# Fitting a nanobody to an EFG/EF2 domain protein

Our target is a translation elongation factor EFG/EF2 domain-containing protein from the Telluria group, or possibly one domain of it. The site is mostly loops, with the end of a helix and a little strand.

Here is the target: MLFYLYMTGTRGVNVPGRCVGEGRFVRQMGPPGRYGVIDLVLEPGEESYGPCVLSWEVSESQIPLIFLDGVISAIKHVMTEDEFAGDHLSNTVIRVVGGAYHQTDSKLSCYAMATALALRAALTNAGLYGPALAAQAGDAPV

And here is our starting binder, a nanobody: DVQLQESGGGLVQAGGSLRLSCAASGSIDSFLLMGWWRQAPGKEREFVARITSGGKTLLADSVKGRFTISIDSAENTLALQMNRLKPEDTAVYYCFAQKDGNYWGQGTQVTVSS

Co-folded model of the target and the binder:
Amino acid sequence: MLFYLYMTGTRGVNVPGRCVGEGRFVRQMGPPGRYGVIDLVLEPGEESYGPCVLSWEVSESQIPLIFLDGVISAIKHVMTEDEFAGDHLSNTVIRVVGGAYHQTDSKLSCYAMATALALRAALTNAGLYGPALAAQAGDAPV
Amino acid sequence: DVQLQESGGGLVQAGGSLRLSCAASGSIDSFLLMGWWRQAPGKEREFVARITSGGKTLLADSVKGRFTISIDSAENTLALQMNRLKPEDTAVYYCFAQKDGNYWGQGTQVTVSS
Repeated sequence: MLFYLYMTGTRGVNVPGRCVGEGRFVRQMGPPGRYGVIDLVLEPGEESYGPCVLSWEVSESQIPLIFLDGVISAIKHVMTEDEFAGDHLSNTVIRVVGGAYHQTDSKLSCYAMATALALRAALTNAGLYGPALAAQAGDAPV
Repeated sequence: DVQLQESGGGLVQAGGSLRLSCAASGSIDSFLLMGWWRQAPGKEREFVARITSGGKTLLADSVKGRFTISIDSAENTLALQMNRLKPEDTAVYYCFAQKDGNYWGQGTQVTVSS
């Protein structure tokens, strides 16, 4: 199932090649528990100015679709961080390829946290995310 | 449309240095970012270093402190200075540029002998 992520800005970046990221947000040492696990693969799209597309490739037994808005929210949030090389992803497929949930401990915010971790890791491995340098003209404010 | 050509690869002993260059067919200032990726036999291509049009650099953790990425505007080239080379750095090194799409060079072999 595909979800097109419409983003604004003038500095769209493309992933250069396949990169992977894992997100594990697990806090079950006392109530309330928190549990979110997601695996991402990022790949280049087939068009130079193509959109950023989320490909939902997991079953309900891996990650219920009710957590989708947490995943989308986290992707948009990571694009606003100073460590990101542009202001949005373009021509990129973000594939949700794995994960797990807990019937009582998994919430929307858990997948927002897990997705942010996974996406930052994948983008780091693609050279698109890293420690912030001194602010430059056209970069997002700190 | 965009053509990239790497040079400067070769055979070097561990602890040695090499400088890779990447010549571009268009003005290097027109790219959103440029960088270097590498691929060892039997492995996936991995990120090494990149520089944005604003001069913001990033290096992979495995090469920090040993490699330096730079642009030579006079020569219209991207460079990778590789110091204290290790056998693990042995790979084909690819120049990469992003403008209206992703562009790759053909690669240059770097071999580090122990």

We number sequentially along each chain, without an antibody scheme. The complexes are computer models, and every binding outcome is a prediction drawn from them.

At the outset, the binder's Trp37, Phe96 and Trp104 gather around target Pro16, and its Glu44 forms a salt bridge with target Arg18. Binder Phe47, Arg50 and Leu58 meet target Gly127, while the CDR3 loop runs along target Val13 to Pro16. Each design modifies the baseline, meaning the best sequence so far, and substitutions always belong to the binder.

## CDR1 and the loop around target Val13

We begin with Leu32Lys, in CDR1, where leucine only grazes target Gly12 and Val13. This design is predicted to bind far more tightly. Lysine makes a hydrogen bond to the backbone of target Gly12, although binder Trp37 and Arg50 lose their packing against target Ala126 and Gly127, respectively. An exposed backbone probably suits a long hydrogen-bond donor better than a loosely placed hydrophobe. Lys32 joins the baseline.

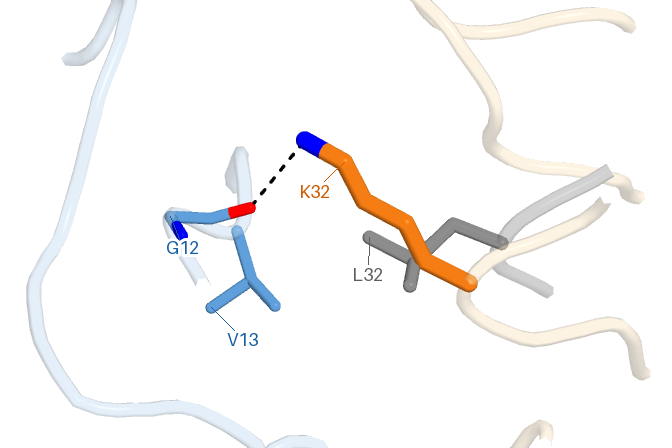
Leu32Lys beside target Gly12 and Val13, with the old side chain gray, the new one orange and target residues blue. Here and below, any dashes link polar atoms that lie close in one sampled model; the text follows the consensus of the predictions, so the two can differ.

## CDR2, CDR3 and the surface around target Pro16

Now take Gly55Ala/Phe96Trp/Asn102Ile. Gly55 skims target Leu133 to Ala135, Phe96 and Asn102 rest on target Pro16, and Asn102 hydrogen-bonds to the backbone of target Val15. We expect a much weaker binder. Ala55 has no steady partner, Trp96 stays on the proline, and Ile102 lies against target Asn14 and Pro16. Despite extra packing by binder Trp37, the lost backbone bond may be costly, though we cannot separate the three substitutions.

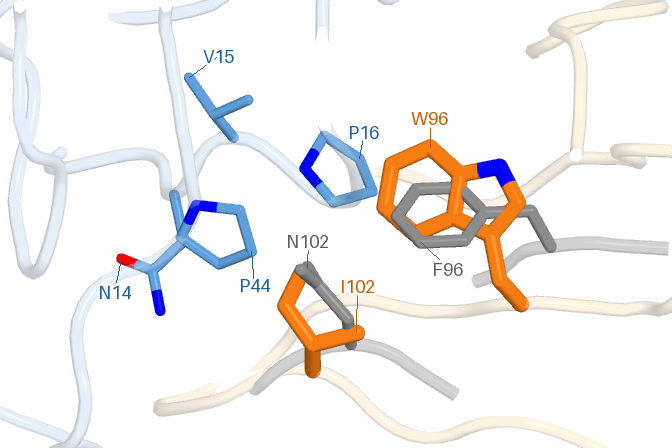
Phe96Trp/Asn102Ile with target Asn14, Val15 and Pro16.

Lys32Leu/Lys56Phe replaces two lysines, one bonded to target Gly12, the other lying against target Ala132. The prediction is far worse binding. Leu32 contacts target Val13 but cannot make the hydrogen bond, and Phe56 hardly reaches target Gln136. Given our first design, restoring leucine could explain much of the loss.

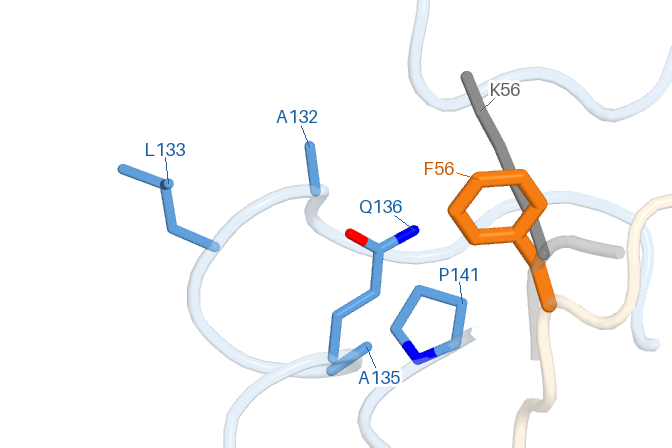
Lys56Phe near target Ala132, Ala135 and Gln136.

In CDR2, Gly55Glu puts a charge on the glycine that skims target Leu133 to Ala135. Predicted binding is about the same. Glu55 gains a backbone-to-backbone hydrogen bond with target Ala135, and binder Asn102 gains a bond to the backbone of target Pro16. Perhaps these merely replace bonds to water. We keep glycine.

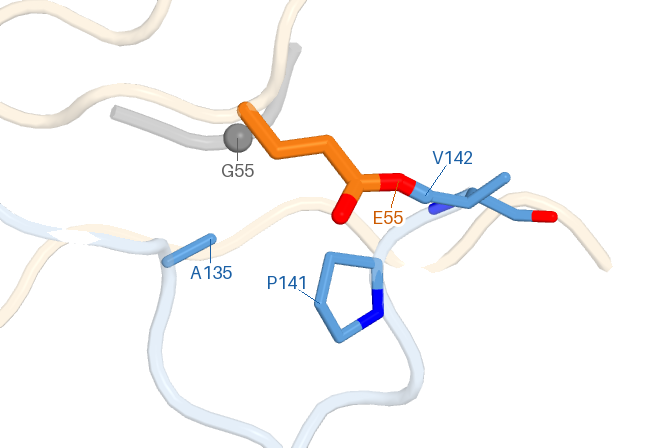
Gly55Glu with target Ala135, Pro141 and Val142.

Asn102Tyr changes only the CDR3 asparagine that bonds to target Val15 and leans on target Pro16. This design is expected to be a far weaker binder. The model cannot place it reliably, so we have no new contacts to read. A plausible explanation is that a small amide fits against this backbone where a bulky ring cannot.

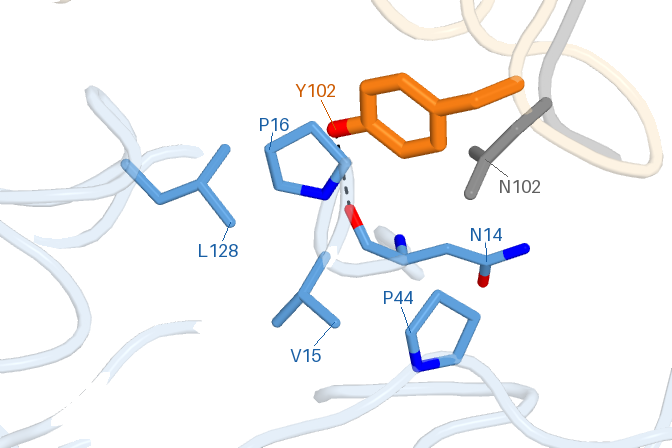
Asn102Tyr among target Asn14, Val15, Pro16 and Pro44.

## The CDR3 tip and neighbouring loops

Consider Leu33Met/Asp100Gly/Gly101Ser. Leu33 brushes target Leu128, Asp100 sits against target Tyr49, and Gly101 lightly touches target Asn14. The combination is predicted to bind better, and becomes our baseline.

The nanobody shifts. Met33 nestles against target Val13 and Leu128, the Gly100 backbone hydrogen-bonds to target Asn14 and the backbone of target Tyr49, and Ser101 bonds to target Ser48. Binder Trp37 also picks up target Gly17 and Ala126. Glycine may let the loop approach closely while methionine fills a hydrophobic gap, but the credit belongs to the set.

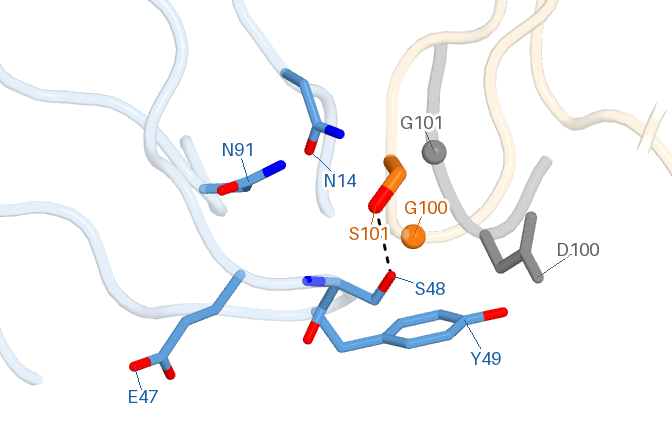
Asp100Gly/Gly101Ser with target Asn14, Ser48, Tyr49 and Asn91.

Met33Phe puts a ring where methionine meets target Val13 and Leu128. It is predicted to bind more weakly. Phenylalanine keeps both partners, and binder Gln98 and Asn102 gain bonds to target Asn14, but binder Gly100 loses its bond to target Tyr49. The rigid ring may nudge CDR3 out of position.

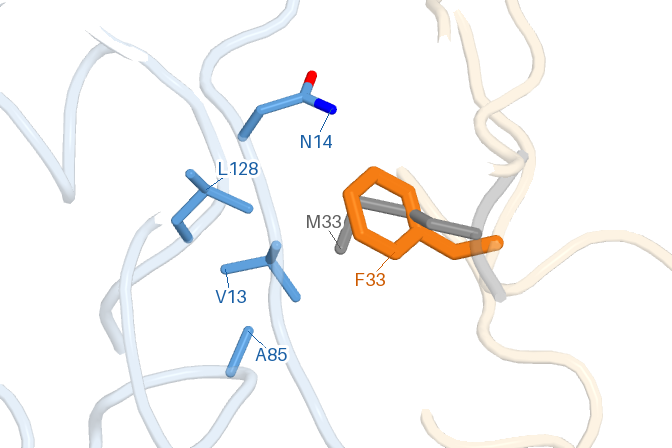
Met33Phe beside target Val13, Asn14 and Leu128.

Back in CDR2, Lys56Gly removes a side chain that now rests on target Ala135. Expected binding hardly changes. Glycine only grazes target Gln136, suggesting that the lysine's contact contributes little. The baseline retains Lys56.

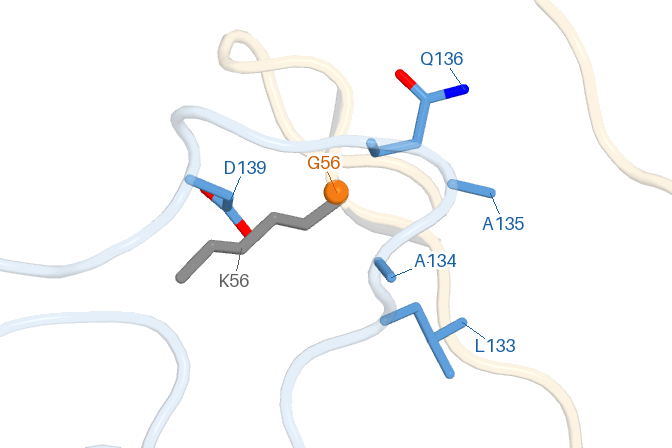
Lys56Gly alongside target Leu133 to Gln136.

## Around target Asn14 and Ser48

Next is Gly55Ser/Gln98Asn/Asn102Pro. Gly55 brushes target Ala135. Gln98 lies against target Val13 and Asn14 and bonds to the latter's backbone, while Asn102 bonds to that of target Val15. This design is predicted to bind far worse, and has no dependable placement. A shorter amide at 98 may fall short, and proline at 102 cannot donate a hydrogen bond, so both anchors could be lost.

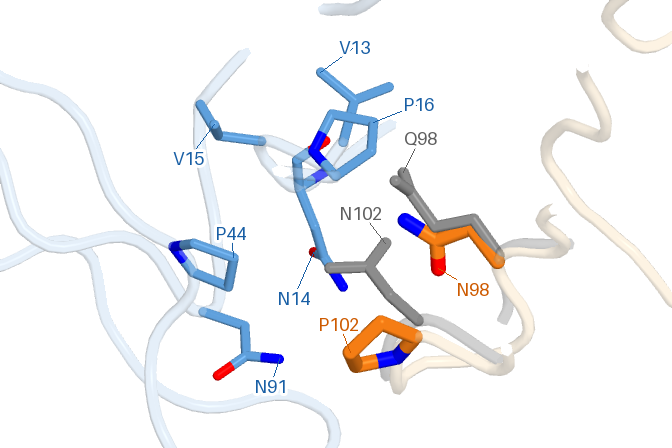
Gln98Asn/Asn102Pro laid onto the baseline's pose, with target Val13 to Pro16.

With Gln98Lys, we change just that glutamine on target Val13 and Asn14. The result is expected to be a much weaker binder, and its position on the target is uncertain. Lysine has reach and can donate hydrogen bonds, so the site seems to need something more specific, probably a neutral amide that is easier to bury.

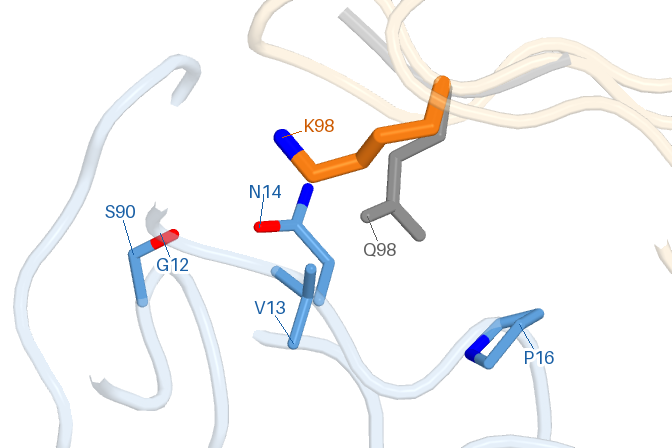
Gln98Lys overlaid on the baseline's pose, near target Val13 and Asn14.

Gly54Trp/Lys56Phe/Gln98Val replaces a glycine with no steady partner, the lysine on target Ala135, and the glutamine bonded to target Asn14. Binding is predicted to be far weaker, and no reliable arrangement emerges. Valine cannot reproduce the amide's hydrogen bonding, though the two new rings in CDR2 may also interfere.

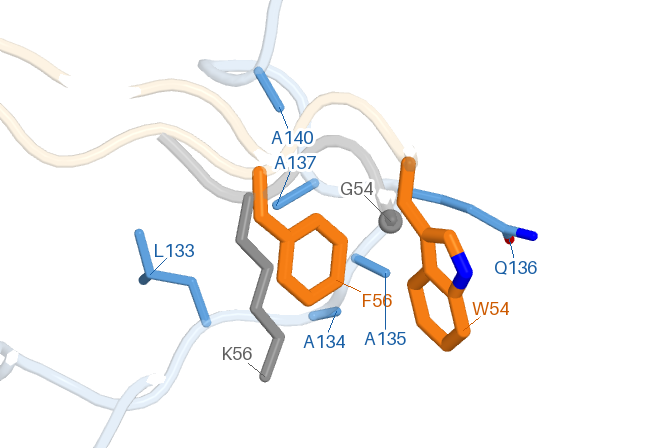
Gly54Trp/Lys56Phe superimposed on the baseline's pose, beside target Leu133 to Ala137.

Ser101Asn exchanges the serine that hydrogen-bonds to target Ser48. The design is predicted to bind about as well as the baseline. Asparagine preserves the bond and adds some packing on the same residue, so either small polar group appears adequate. Serine stays.

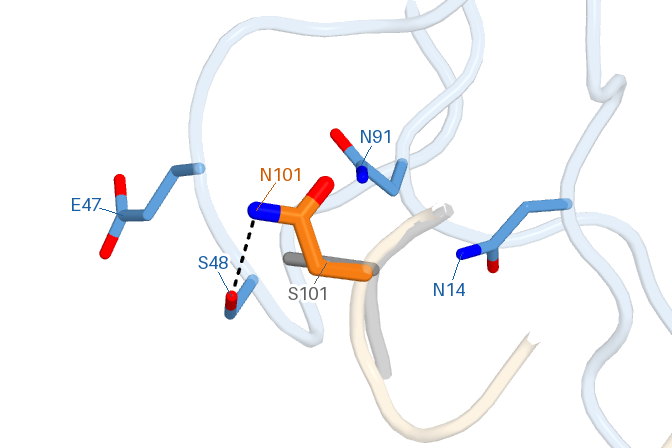
Ser101Asn with target Asn14, Glu47 and Ser48.

## The rim and adjoining contacts

In Asp29Ser/Lys99Arg, the CDR1 aspartate has no steady target contact, and the CDR3 lysine just reaches target Tyr49. This pair is predicted to bind more tightly, and we carry both forward. Ser29 still has no steady partner, and Arg99 only skims target Ser48 and Tyr49. The contacts do not explain the gain.

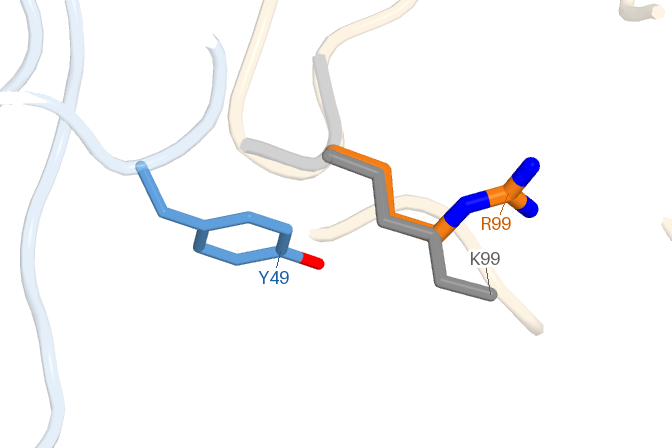
Lys99Arg beside target Tyr49.

Now we try Ser53Thr/Gln98Tyr/Ser101Asp. Ser53 grazes target Val142, Gln98 holds the backbone of target Asn14, and Ser101 rests against target Ser48. We expect a far weaker binder, one the model cannot position with confidence. Tyrosine may be too bulky for the glutamine's place, although the new charge at 101 could also matter.

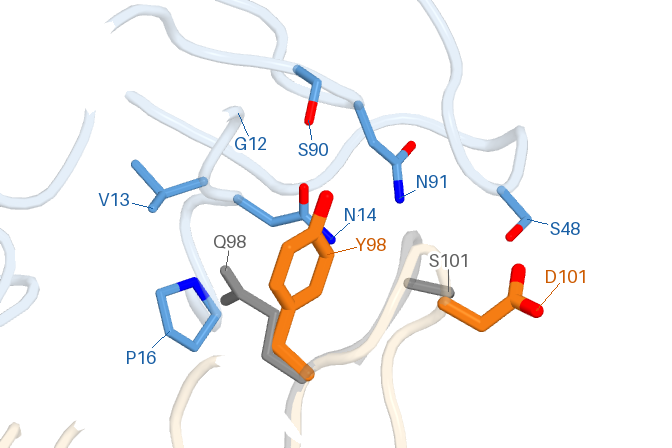
Gln98Tyr/Ser101Asp laid onto the baseline's pose, with target Asn14, Ser48 and Asn91.

Leu58Trp/Ser101Gly/Asn102Leu alters the leucine on target Gly127 and Gly130, the serine on target Ser48, and the asparagine on target Val15 and Pro16. It is predicted to bind much worse, again without a trustworthy pose. Leu102 lacks the amide for the backbone bond, and tryptophan may crowd the target's glycines, but neither effect is isolated.

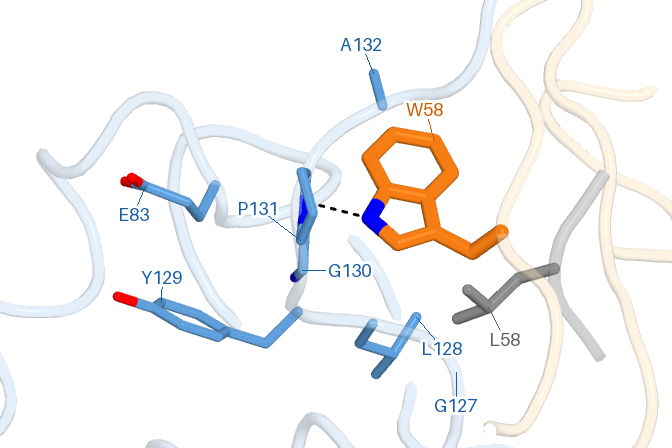
Leu58Trp near target Gly127 to Ala132.

## The whole interface

The best design overall carries Asp29Ser/Leu32Lys/Leu33Met/Lys99Arg/Asp100Gly/Gly101Ser. It is predicted to bind far better than the start, with a confidently modelled interface.

Its sequence is: DVQLQESGGGLVQAGGSLRLSCAASGSISSFKMMGWWRQAPGKEREFVARITSGGKTLLADSVKGRFTISIDSAENTLALQMNRLKPEDTAVYYCFAQRGSNYWGQGTQVTVSS

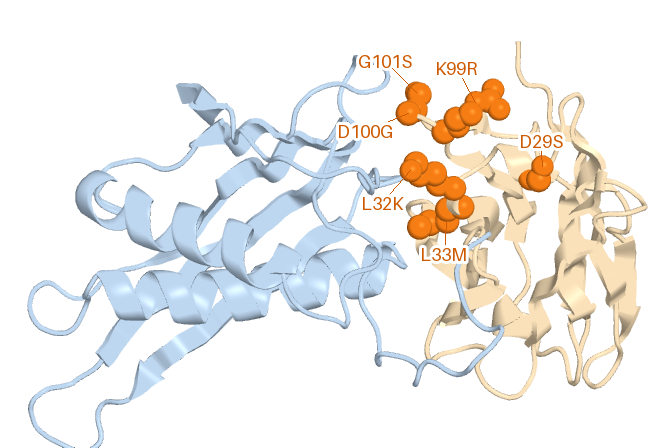
The final complex, with the target pale blue, the binder pale orange and side chains that differ from the start as orange spheres.

So what does this target want? The predictions favor polar groups that meet its exposed loop backbone: binder Lys32, now bonded to target Thr10, Gln98 on target Asn14, and Asn102 on target Val15. They also favor, as a set, flexible methionine at binder position 33, glycine at 100 and a small polar residue at 101. Ser29 and Arg99 help as a pair, for unclear reasons, while the lone substitutions at 55 and 56 make little difference.

The best model retains the aromatic cluster around target Pro16, the salt bridge to target Arg18, and binder Phe47, Arg50 and Leu58 around target Gly127, though none is tested alone. The predictions argue against phenylalanine at binder position 33 and, above all, against returning to leucine at 32 or giving up the neutral amides of Gln98 and Asn102.